How a nanobody grips a polyketide cyclase, one swap at a time

The target is a SnoaL-like polyketide cyclase from Actinomycetes, a member of an enzyme family that helps close the rings of polyketide natural products. The chain studied here may be only one domain of the full protein.

Target sequence: MDLIALQRRVHQSWTDQRWHEWLHSCADDYRFQLTPTVHLGVEHTLTWSRAWFEAFPDYREQVRAVYSSDDAVAYELIGTGSSEADLTFLGQTLARHSPGAHFELHYAKVLVFNSDRKVTDDRQYLDPASLRDQLT

The site is made mostly of helix: W19, H20, L23 and H24 on one stretch, and V42, E43, L46, T47, S49 and R50 on another. Loop residues Q17, R18, C26, A27 and D28 complete it. So the binder meets greasy side chains (L23, V42, L46), an aromatic one (W19), two histidines, and charges of both signs.

The binder is a nanobody, a single antibody domain that reaches its target mainly through three loops, CDR1, CDR2 and CDR3. Both chains are numbered sequentially from their first residue.

Starting binder sequence: QVQLQESGGGLVQAGGSLRLSCAASGTVSSILFMGWYRQAPGKERELVAGITFNGMLEYADSVKSRFTISRDNAKNTVYLQMNSLKPEDTAVYYCAAIILGRLIRHYWGQGTQVTVSS

In the starting model, the binder's L32 and F33 in CDR1 cover L23, with L32 also on V42 and E43. In CDR2, T52 and M56 lie on W19, N54 hydrogen-bonds near L46 and R50, and E58 holds the backbone of W19 and H20. In CDR3, I98 sits on L23, L100 on E43, and L103 and I104 on D28. Everything here, structures and effects alike, is computed by a model: likely, but not verified by experiment.

Let us begin in CDR3. After the swap H106E, does binding to the target go down? Prediction: no, it goes up, and E106 joins the working design. The binder's H106 makes only marginal contact with the target's H24. E106 rests against H24 and hydrogen-bonds to it, while I98 also reaches H24. A likely reason is that an acidic side chain makes a better polar partner for a histidine than another histidine does.

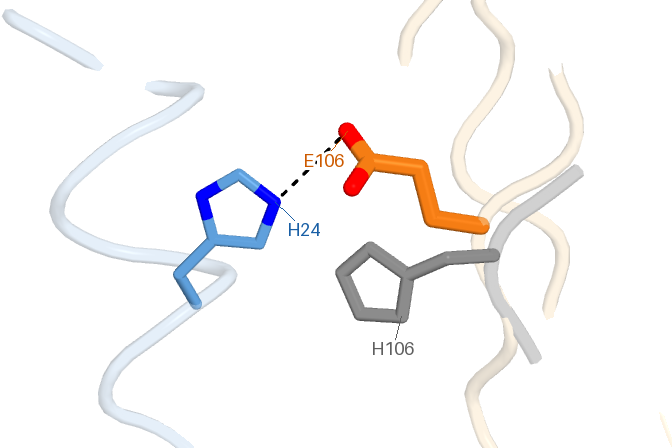
Close-up of H106E, with the old side chain in gray, the new one in orange and the target's H24 in blue. These views use one predicted model apiece and draw its polar contacts as dashes; the text follows the consensus of the predictions, so the two can differ.

Now CDR1. Is the F33S candidate worth making if the goal is tighter binding? Prediction: no, it probably binds worse, so F33 stays. F33 lies against the target's H20 and L23. S33 keeps H20, even gaining a hydrogen bond to it, but loses L23, and E58 gives up its own hydrogen bond to H20. Presumably a small polar side chain cannot replace the greasy surface of a phenylalanine.

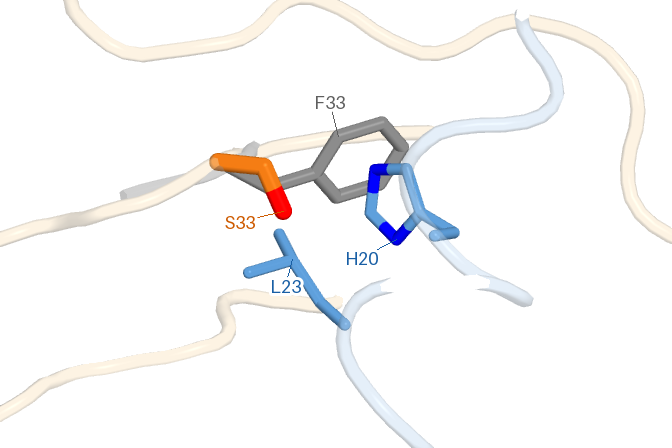
Close-up of F33S beside the target's H20 and L23.

Back to CDR3: what does L103R do to the binding? Prediction: it strengthens it, and R103 is carried forward. Both L103 and R103 lie against the target's D28, so the list of contacts does not change. What changes is the character of the contact: a positive side chain now sits beside a negative one, which probably suits it better than leucine does, although the model shows no formed salt bridge.

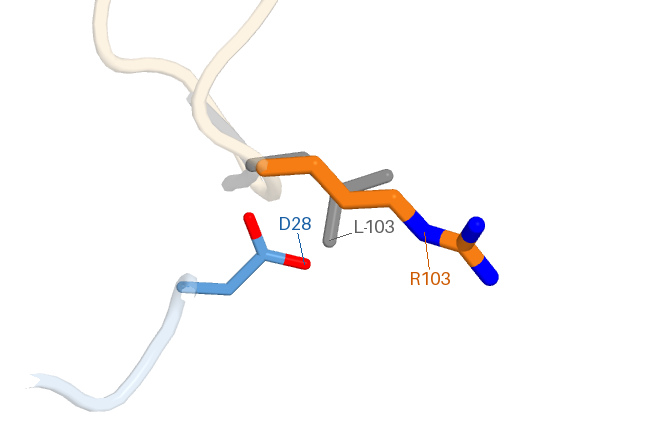
Close-up of L103R beside the target's D28.

Here two swaps arrive together, F33W in CDR1 and L57T in CDR2. Would this candidate be preferred over the working design? Prediction: yes, it binds better, and both swaps are kept. W33 still covers H20 and L23 and now reaches the target's W19 as well. T57 only grazes Q17 and W19, where L57 had no steady contact. Around them, Y37 gains a hydrogen bond to H20, while E58 loses its side-chain contacts with H20. The larger aromatic surface of W33 is a plausible source of the gain, but the pair is not separated here, so L57T may contribute too.

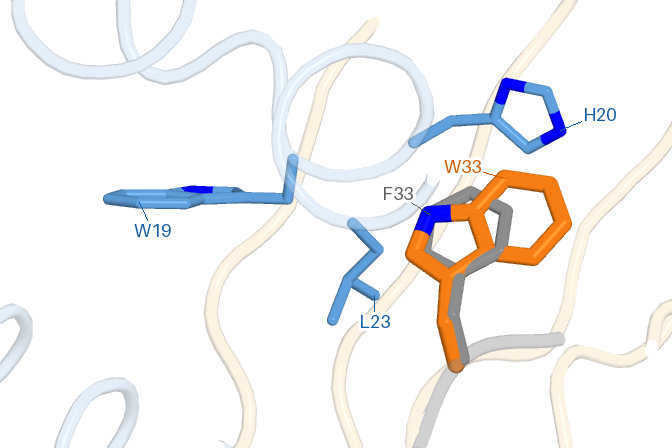
Close-up of F33W beside the target's W19, H20 and L23.

What about the neighbor in CDR1: would L32R leave the binder holding the target any differently? Prediction: yes, much more weakly, so L32 stays. L32 touches L23, V42 and E43. R32 forms a salt bridge with the target's E43, which sounds attractive, yet it leaves V42, and the whole pose shifts. S30 loses its hydrogen bond to E43, W33 its contact with W19, and Y37 its hydrogen bond to H20. It seems that one new charge pair does not pay for putting a charged side chain in a largely greasy spot.

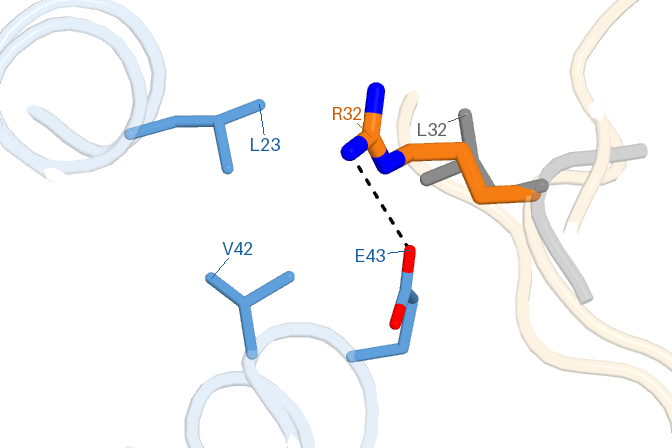
Close-up of L32R, the old binder laid onto the new pose, with the target's L23, V42 and E43.

Return to position 106. Is the binder improved by E106N? Prediction: it appears not; binding stays about level, and E106 is retained. E106 hydrogen-bonds to both H20 and H24, whereas N106 merely grazes H24. Meanwhile E58 and L47 pick up H20 as W33 loses W19 and Y37 loses H20. These exchanges may balance out. The lesson is a caution: the contacts of E106 look useful, but they are not indispensable.

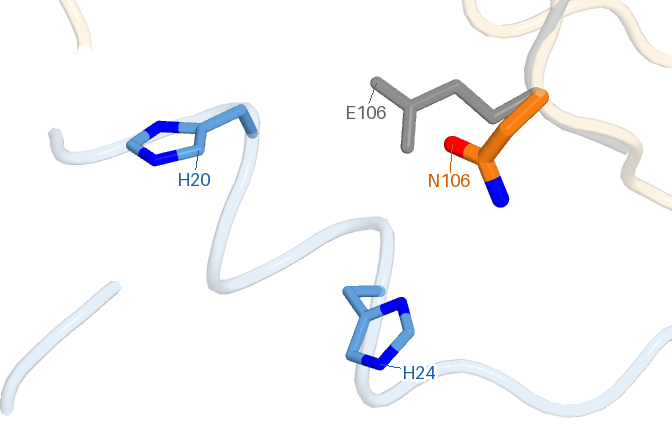
Close-up of E106N beside the target's H20 and H24.

Another pair: T52D in CDR2 with I104V in CDR3. Does binding go down after these swaps? Prediction: yes, and by a large margin, so neither is adopted. In the working design T52 lies on the target's W19, while I104 covers D28 and hydrogen-bonds to it through its own backbone. For the candidate, the model settles on no reliable placement, so its new contacts cannot be read. A negative charge set against the aromatic W19 is one suspect, but nothing here separates the two swaps.

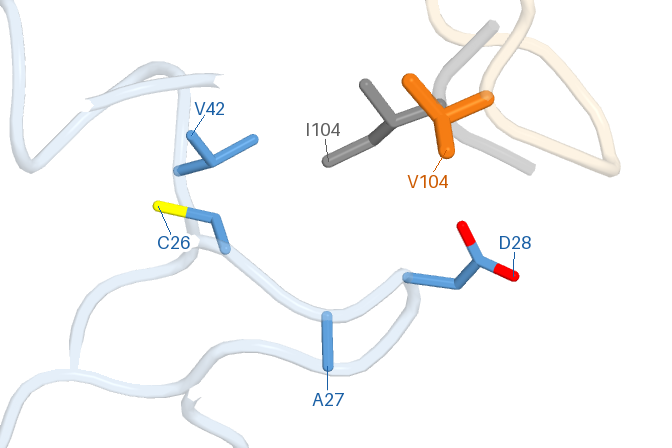
Close-up of I104V, the variant laid onto the earlier design's pose, with the target's C26, A27, D28 and V42.

Is M56P, in CDR2, worth making for tighter binding? Prediction: no, it probably binds far worse, and M56 remains. M56 spreads over W19, L46, S49 and R50; P56 keeps only R50. Contacts elsewhere go too, including that of W33 with W19. Proline is shorter and more rigid than methionine, and likely cannot cover the same ground.

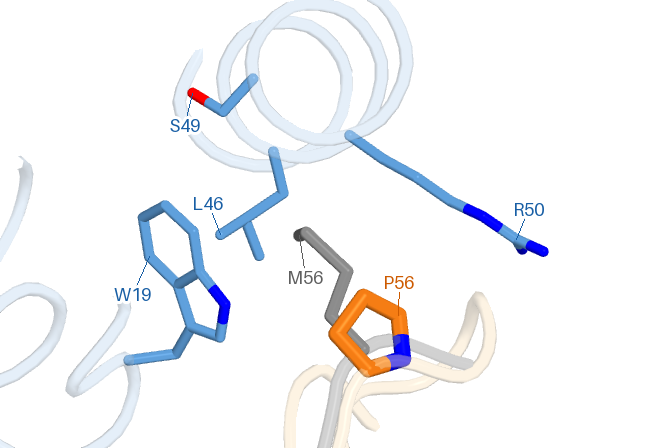
Close-up of M56P beside the target's W19, L46, S49 and R50.

L32R returns, this time with G55S in CDR2. What does the pair do to binding? Prediction: it impairs it, and the working design is unchanged. R32 again pairs with E43, but now loses its contact with both L23 and V42. S55 just grazes R50, as G55 did. N54 loses its packing on R50, and R103 its contact with D28. As before, the salt bridge seems not to repay the lost greasy contact, though the share of G55S is unknown.

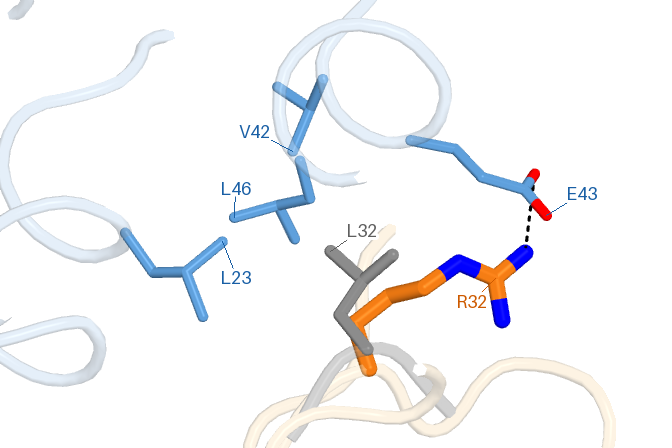
Close-up of L32R beside the target's L23, V42, E43 and L46.

Now L32Y comes with L100D, in CDR1 and CDR3. Would this candidate be preferred over the working design? Prediction: no, the working design binds better and stands. Y32 keeps all of L32's partners: L23, V42 and E43. L100 lies on the target's V42, and D100 has no steady contact at all. An acidic side chain is a poor match for a valine, so L100D is the likelier culprit, but the swaps are not tested apart.

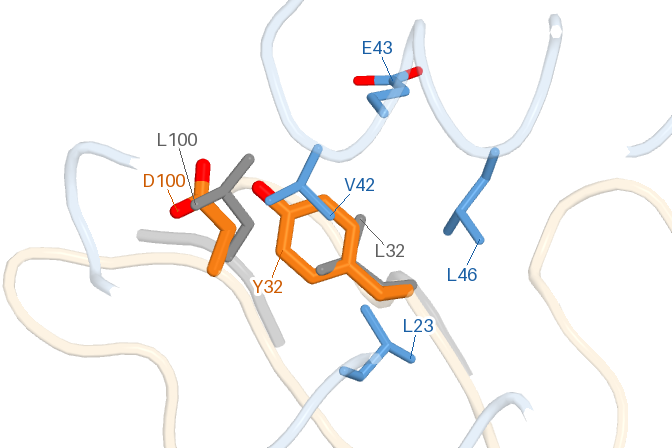
Close-up of L32Y and L100D near the target's L23, V42, E43 and L46.

Would R103K leave the binder holding the target any differently? Prediction: no, essentially the same, and R103 stays. K103 rests against D28 just as R103 does. Both side chains are positive, which fits the idea that charge is what matters beside this aspartate.

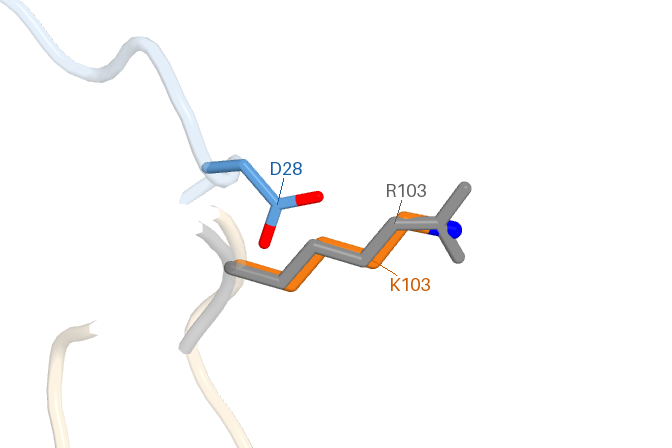
Close-up of R103K beside the target's D28.

Consider two more CDR2 swaps together, N54S and E58R. Is the binder improved? Prediction: it appears not; binding worsens greatly, and both are dropped. N54 hydrogen-bonds through its side chain to the backbone of L46 and through its own backbone to R50. E58 lies on R18 and holds the backbone of W19 and H20 with its side chain. The candidate has no dependable modelled pose, so its contacts are unknown. R58 would bring a positive charge towards the target's positive R18, a probable clash of like charges, but the part played by N54S cannot be told.

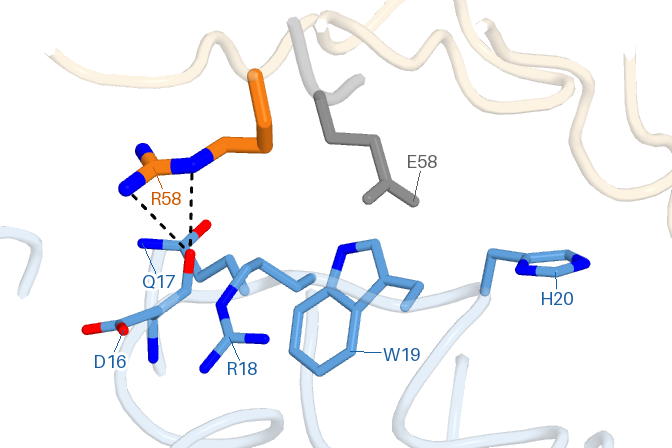
Close-up of E58R near the target's D16, Q17, R18, W19 and H20.

Position 33 again: after W33L, does binding go down? Prediction: yes, steeply, and W33 is kept. W33 covers W19, H20 and L23. L33 touches none of them; the binder adopts a different pose in which this residue meets Q92 instead. Leucine is greasy but smaller and not aromatic, and that seems not to be enough here.

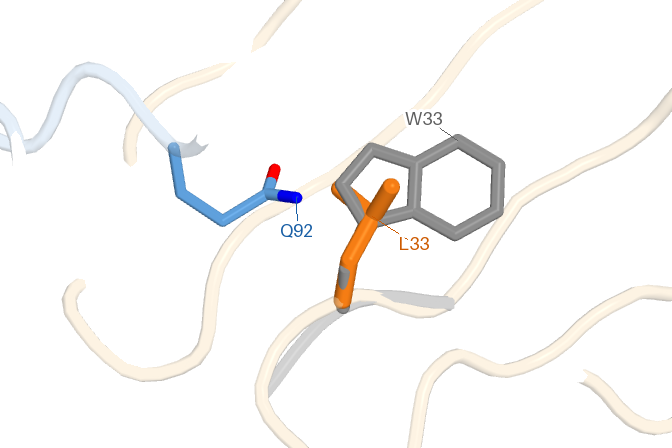
Close-up of W33L, the old binder laid onto the new pose, with the target's Q92.

Is I98T, in CDR3, worth making for tighter binding? Prediction: probably not; binding looks unchanged, and I98 stays. I98 packs against H20 and L23. T98 keeps L23 and trades its packing on H20 for a hydrogen bond. Some contacts fade elsewhere, such as E106's hydrogen bond to H24. Threonine, small and part polar, part greasy, appears able to serve both neighbors.

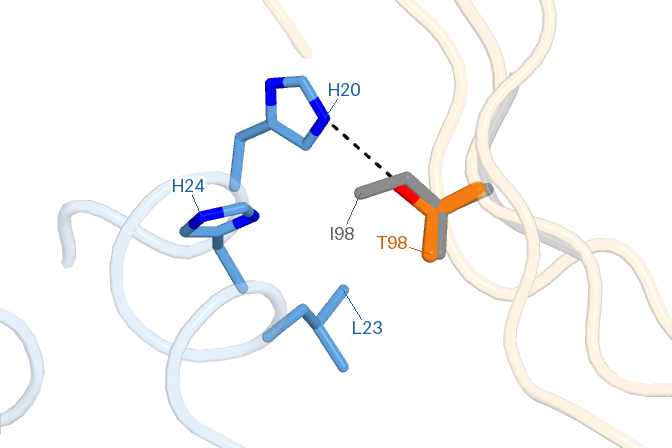
Close-up of I98T beside the target's H20, L23 and H24.

And what does the pair N54Q and G55Y, in CDR2, do to binding? Prediction: it leaves it about level, so neither is adopted. Q54 gives up N54's bonds to the backbone of L46 and from its own backbone to R50, but hydrogen-bonds to T47 and R50 instead. Y55 finds no steady contact. One polar network probably stands in for another.

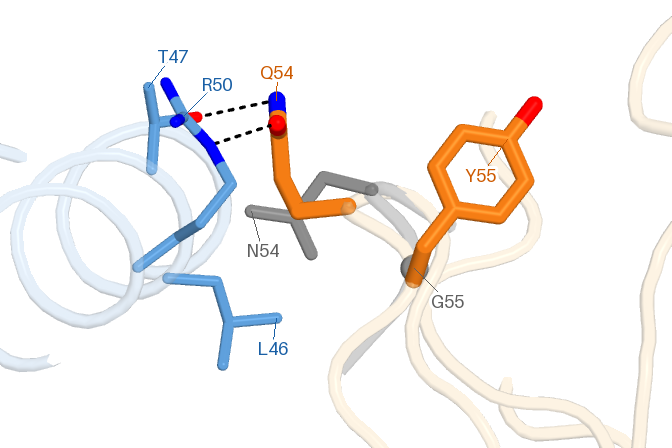
Close-up of N54Q and G55Y near the target's L46, T47 and R50.

That was the last candidate. The best design overall is the working design carrying H106E, L103R, F33W and L57T, and it is predicted to bind far better than the starting binder.

Final binder sequence: QVQLQESGGGLVQAGGSLRLSCAASGTVSSILWMGWYRQAPGKERELVAGITFNGMTEYADSVKSRFTISRDNAKNTVYLQMNSLKPEDTAVYYCAAIILGRRIREYWGQGTQVTVSS

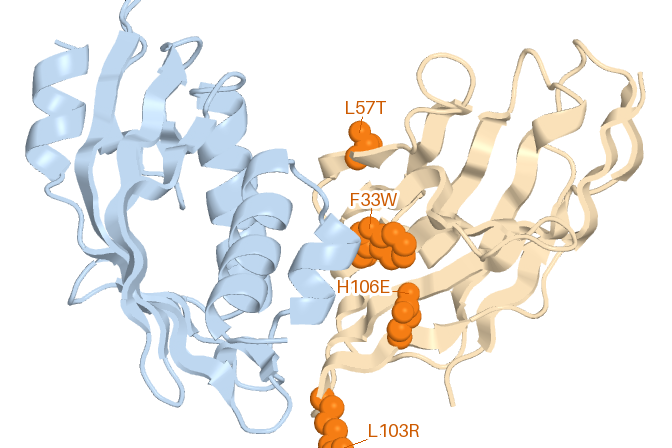
The whole final complex, target in pale blue and binder in pale orange, with the side chains that differ from the start shown as orange spheres.

What, then, does this target want from a binder? The predictions favor a large aromatic side chain at position 33, over W19, H20 and L23; serine and leucine both fare worse there. At 32 they favor a greasy residue over arginine, despite the target's nearby E43; tyrosine keeps the contacts but remains unproven on its own. At 56 they favor a long, flexible, greasy side chain and warn against proline. At 103 they favor a positive charge facing D28, lysine or arginine alike. At 106 glutamate improves on histidine, and asparagine holds level with it. Position 98 accepts isoleucine or threonine, and 54 seems to want a side chain that can hydrogen-bond near L46 and R50. More tentatively, since these swaps came in pairs, it looks wise to avoid an acid at 52 or 100 and a positive charge at 58, beside R18.